Engineer: The target is head decoration protein, with this sequence: MSSRQDFAPKLVGTTGQVTFEFLGELAVGETISTEVVTAAVYSGTDAAPSALIDGAAASSGTQVTQALTGGEEGVIYKLTCTITTSAGNTLVKTGFLAVIPDLP

The starting minibinder is: QKPPLSLEEVLETLRLMRKAQKENGGRMSEELKDRHRKQGDAILKYYGIEGDEYDEDYPFFAEVNLLLYKMYRELYAKENQ

Analyst: Every structure and every effect on binding discussed here comes from computation, not experiment.

Engineer: Summarise the predicted binding consequence of the binder mutant G25→H + M28→N.

Analyst: Reduced binding, so the starting design remains the current lead. In the binder's loop, G25 makes backbone hydrogen bonds with target T19, and M28 makes one with target D6. H25 only grazes target Q17, while N28 still rests against target D6, F7 and A8 but loses its hydrogen bond. Weaker backbone pairing is a plausible cause, though neither mutation is isolated.

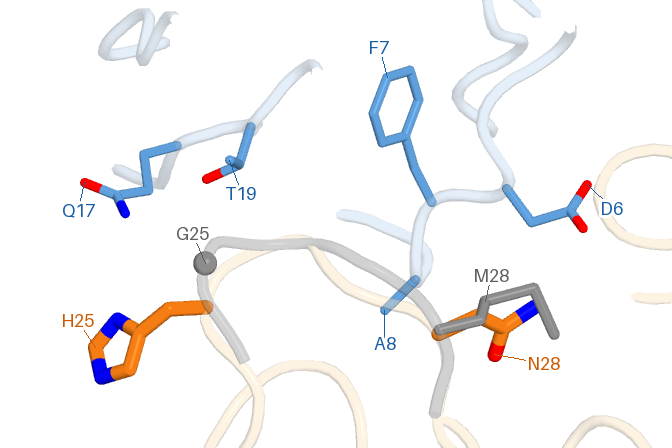
Binder G25→H + M28→N, with old side chains in gray, new ones in orange, and target D6, F7, A8, Q17 and T19 in blue. In every panel, a dashed line is a polar contact in that particular model; some don't hold up in repeat predictions, and the text doesn't count them.

Engineer: Judge L14→R + G25→W: does predicted binding drop?

Analyst: Yes, it drops. R14, in the binder's first helix, keeps leucine's contact with target L103 and adds a salt bridge to target D102. W25 retains the bonds to target T19 and leans on target Q17. Elsewhere, binder Q21, D57 and Y76 lose contacts, so the larger side chains may shift how the binder sits.

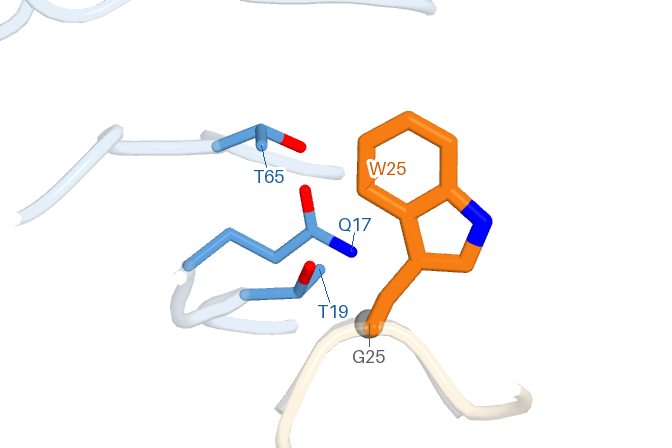
Binder G25→W, shown with target Q17, T19 and T65.

Engineer: Does R27→I + A62→F show enhanced predicted affinity over the current lead?

Analyst: No, greatly diminished. In the binder's loop, R27 lies against target F7 and T19, whereas I27 keeps only T19. In the third helix, F62 keeps alanine's contacts with target I76 and F96 and also reaches target D6, which loses its hydrogen bond and packing with binder M28. The ring may crowd a tight spot, although losing the arginine could contribute.

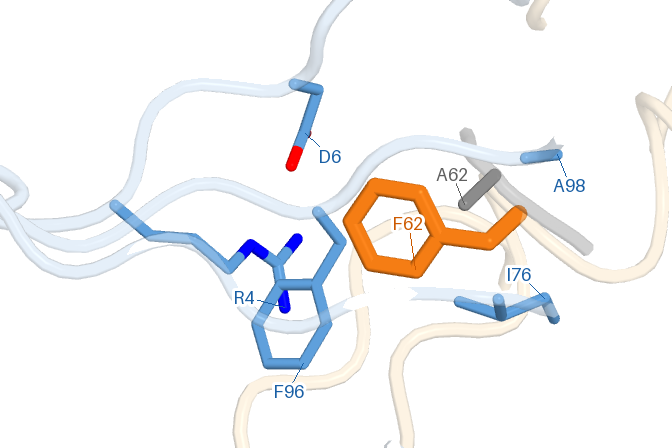
Binder A62→F, shown with target D6, I76, F96 and A98.

Engineer: Which direction does modelled binding move with Q21→S + F60→Y?

Analyst: Upward, and this mutant becomes the current lead. Q21, in the binder's first helix, hydrogen-bonds to the backbone of target Q17, while serine only brushes target A8, P9 and L11. Binder position 60, in the third helix, has no lasting target contact with either ring. These contacts don't explain the gain.

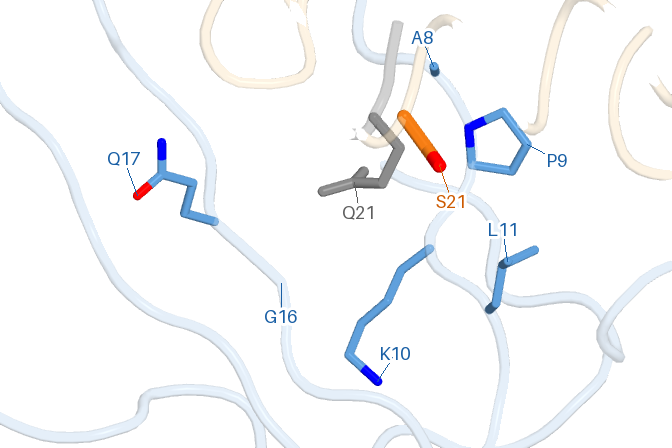
Binder Q21→S, shown with target A8, P9, L11 and Q17.

Engineer: What is the expected consequence of A20→V + K33→R?

Analyst: Essentially unaltered binding in the prediction, so neither is kept. Valine in the binder's first helix turns a glancing contact with target A8 into real packing. In the second helix, arginine preserves lysine's packing and salt bridge with target D6, as suits another long, positive side chain. Small gains and losses elsewhere may cancel.

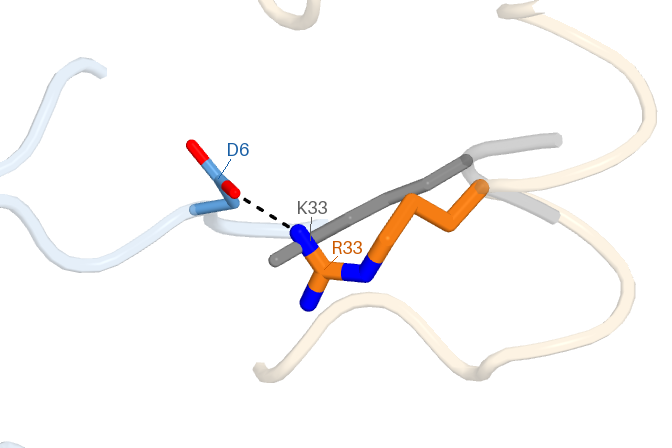
Binder K33→R, shown with target D6.

Engineer: Judge R15→Q + D55→E: does computed binding fall?

Analyst: No, it holds steady, and the current lead stays. Binder R15, in the first helix, skims target L103 and P104, and glutamine skims only L103. At binder loop position 55, either acid hardly reaches target R4. Both positions seem too peripheral for these mutations to matter.

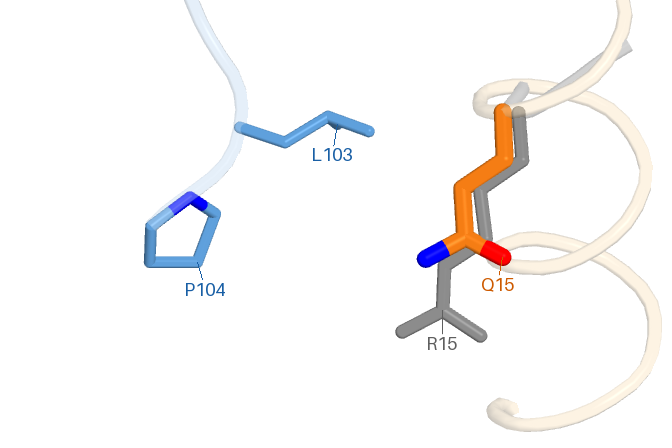
Binder R15→Q, shown with target L103 and P104.

Engineer: Is R27→K + E63→N predicted to have higher affinity than the current lead?

Analyst: No, comparable, and neither carries forward. Binder K27 gives up arginine's packing against target F7, and N63, in the third helix, largely lets go of target I76. Meanwhile, binder S21 gains a hydrogen bond to the backbone of target P9 and contact with target L11, which may compensate.

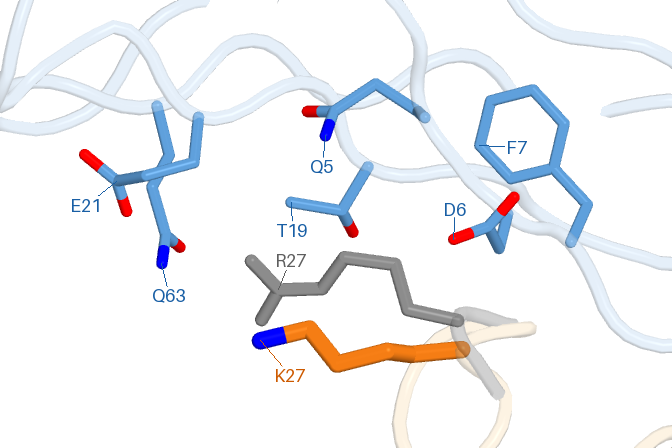
Binder R27→K, shown with target D6, F7, T19 and Q63.

Engineer: Which way does predicted binding move with N65→D?

Analyst: Upward, so D65 joins the current lead, and as a lone mutation it earns the credit. Both side chains sit in the binder's third helix against target P9, with similar shapes but different charges. Elsewhere, hydrogen bonds appear from binder S21, G25 and R27 to target P9, T19 and Q63, respectively, while some packing is lost. The negative charge may help indirectly by settling the binder differently, since it forms no salt bridge with the target.

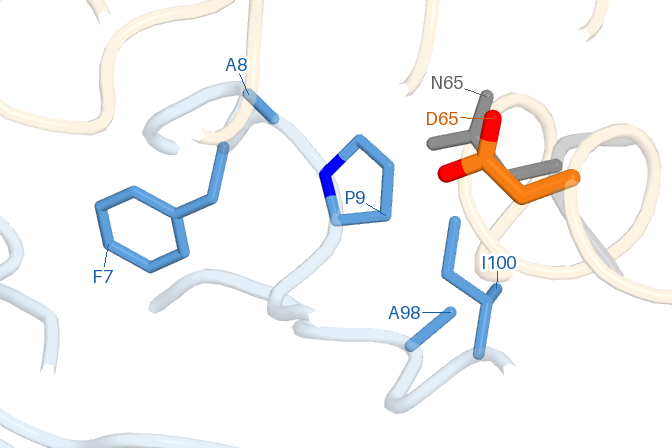
Binder N65→D, shown with target F7, A8, P9, A98 and I100.

Engineer: Summarise what A20→D + E63→Q does to modelled binding.

Analyst: Enhanced binding, and both mutations enter the current lead. Binder position 20 still only grazes target A8, but binder Q63 nestles against target I76, which the glutamate scarcely reaches in the preceding lead. A neutral amide plausibly suits that hydrophobic neighbour better. Binder K22 also gains contact with target L11 and a salt bridge to target D102. Either mutation could be responsible.

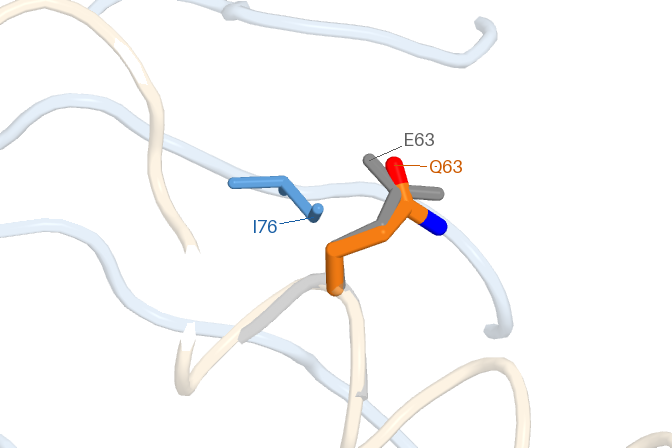
Binder E63→Q, shown with target I76.

Engineer: Judge S21→Y + M28→K: is binding expected to drop?

Analyst: Yes, it drops. Binder S21 hydrogen-bonds to the backbone of target P9 and touches target L11. Tyrosine trades those for packing across target A8, P9, K10 and G16, and binder K22 loses its hold on target L11 and D102. Binder K28 keeps methionine's contacts, so the bulky ring is the likelier cause.

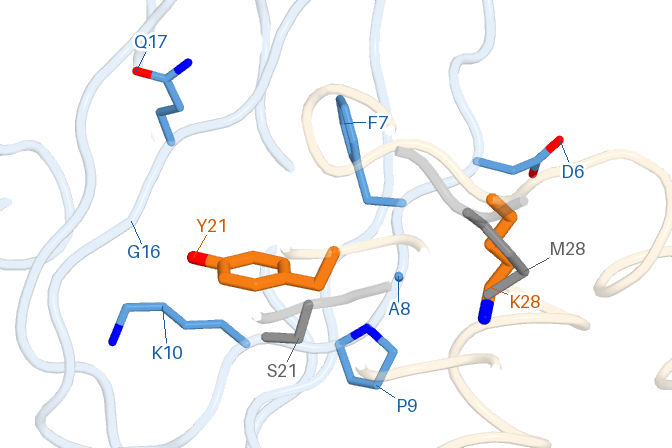
Binder S21→Y + M28→K, shown with target D6, F7, A8, P9, K10 and G16.

Engineer: Does R18→L + A62→I show enhanced computed affinity over the current lead?

Analyst: No, sharply diminished. In the binder's first helix, R18 forms a salt bridge with target D102 and rests on target L103, while leucine meets target L11 instead. Binder K22 loses its bridge too, depriving that acid of both positive partners. Binder I62 keeps alanine's contacts with target I76, F96 and A98 and, like phenylalanine, extends to target D6. Lost charge pairing and crowding could both contribute.

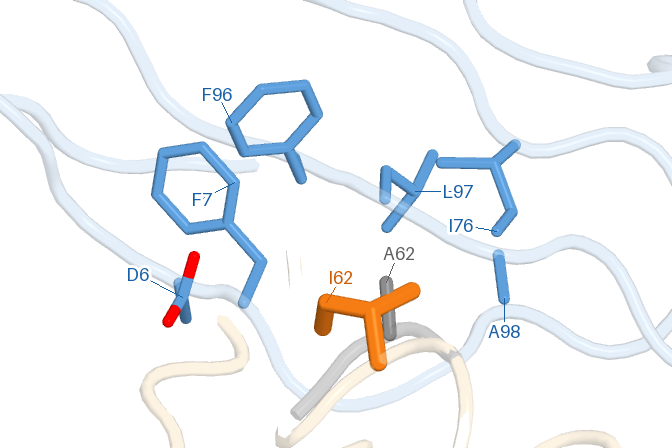
Binder A62→I, shown with target D6, I76, F96 and A98.

Engineer: Which direction does predicted binding take with S21→Q + D57→N?

Analyst: Downward. The binder's restored glutamine hydrogen-bonds to the target backbone at A8, P9 and Q17, where serine bonds only to P9. However, binder K22 again loses target L11 and D102, and binder G25 loses its bond to target Q17. Binder loop position 57 stays marginal near target Y42. As with tyrosine, a larger residue at binder position 21 seems to gain contacts at its neighbours' expense.

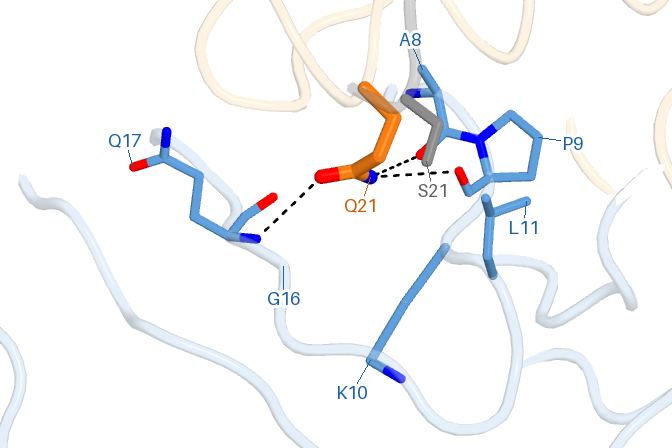
Binder S21→Q, shown with target A8, P9, K10, L11 and Q17.

Engineer: Summarise the computed binding consequence of K22→Y.

Analyst: Essentially unaltered binding, so lysine stays. Tyrosine in the binder's first helix keeps the contact with target L11, adds target T14, and replaces the salt bridge to target D102 with a hydrogen bond. A side chain with a nonpolar body and a hydrogen-bonding tip appears sufficient here, even without a charge.

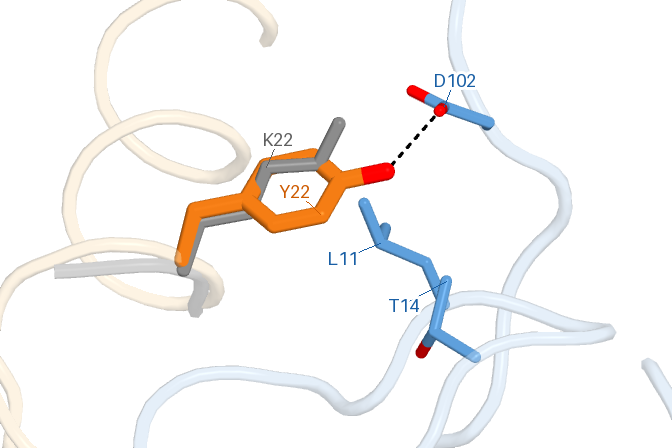
Binder K22→Y, shown with target L11, T14 and D102.

Engineer: Judge K33→H: does modelled binding drop?

Analyst: No, it holds steady, and the current lead is unchanged. Binder K33 lies against target D6 and forms a salt bridge with it, whereas the shorter, mostly neutral histidine hardly reaches it. That bridge may contribute little, or new contacts from binder Y69 and Y72 to target L103 may offset its loss.

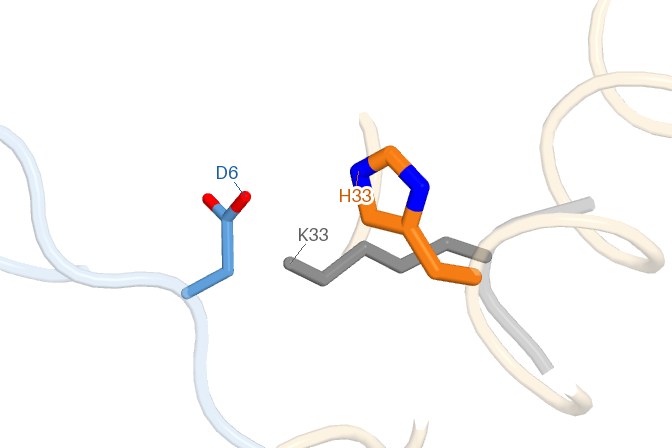
Binder K33→H, shown with target D6.

Engineer: Does Y58→H + L66→F improve on the current lead's predicted affinity?

Analyst: No, it is diminished. Binder loop position 58 only skims target R4, Y42 and F96 with either residue. In the third helix, binder L66 fits against target G74, I76 and A98, but phenylalanine retains only G74. The rigid ring probably matches this hydrophobic patch less well, though its effect isn't isolated.

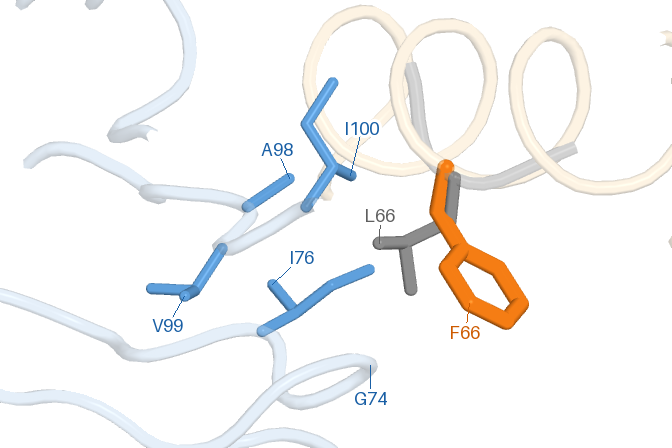
Binder L66→F, shown with target G74, I76 and A98.

Engineer: Where does computed binding move with M28→K + Q63→V?

Analyst: Nowhere; it stays about flat, and neither is kept. Binder K28 again preserves the backbone bond to target D6 and the packing along target D6, F7 and A8, presumably because its long carbon chain can stand in for methionine's. Binder V63 loses most of glutamine's contact with target I76, suggesting that contact is dispensable.

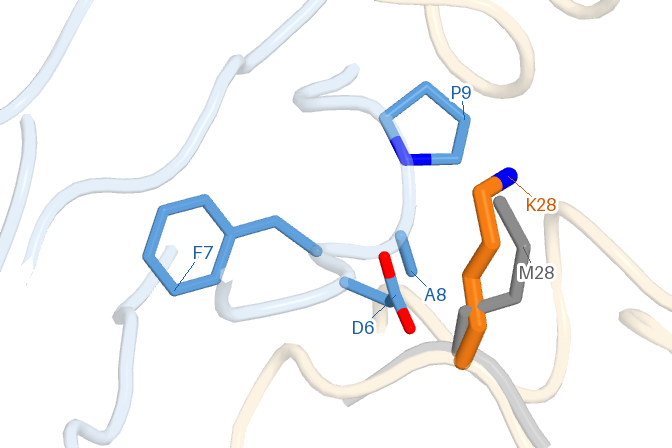
Binder M28→K, shown with target D6, F7, A8 and P9.

Engineer: Which design is best overall?

Analyst: The one carrying A20→D + Q21→S + F60→Y + E63→Q + N65→D. It is predicted to bind far better than the start, and its interface is modelled with confidence. Its sequence is: QKPPLSLEEVLETLRLMRKDSKENGGRMSEELKDRHRKQGDAILKYYGIEGDEYDEDYPYFAQVDLLLYKMYRELYAKENQ

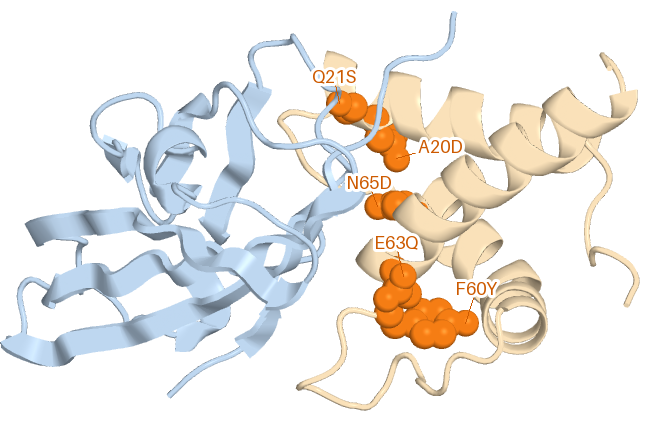
The final complex, with the target in pale blue, the binder in pale orange, and side chains that differ from the start as orange spheres.

Engineer: What does this target want from a binder?

Analyst: In the binder's first helix, the predictions favor hydrophobic L14 and M17 against target L103 and P9, with R18 pairing with target D102. They favor a small serine at binder position 21, beside a lysine or tyrosine at 22 that reaches target L11 and D102.

In the loop, they favor backbone hydrogen bonds from binder G25, G26 and M28 to target T19, A8 and D6, with either methionine or lysine serving at 28. Along the third helix, they favor small A62 and aliphatic L66 against the target's hydrophobic patch around I76 and A98, and aspartate at 65 beside target P9, the only gain traced to a single mutation. Binder positions 15, 33, 55 and 63 look more tolerant.

The predictions argue against enlarging binder positions 21, 25 or 62, putting asparagine at 28 or phenylalanine at 66, and replacing R18 or R27 with a hydrophobic residue. Each of those warnings is inferred from paired mutations, and the largest predicted losses both combine a bulkier residue at 62 with a lost arginine.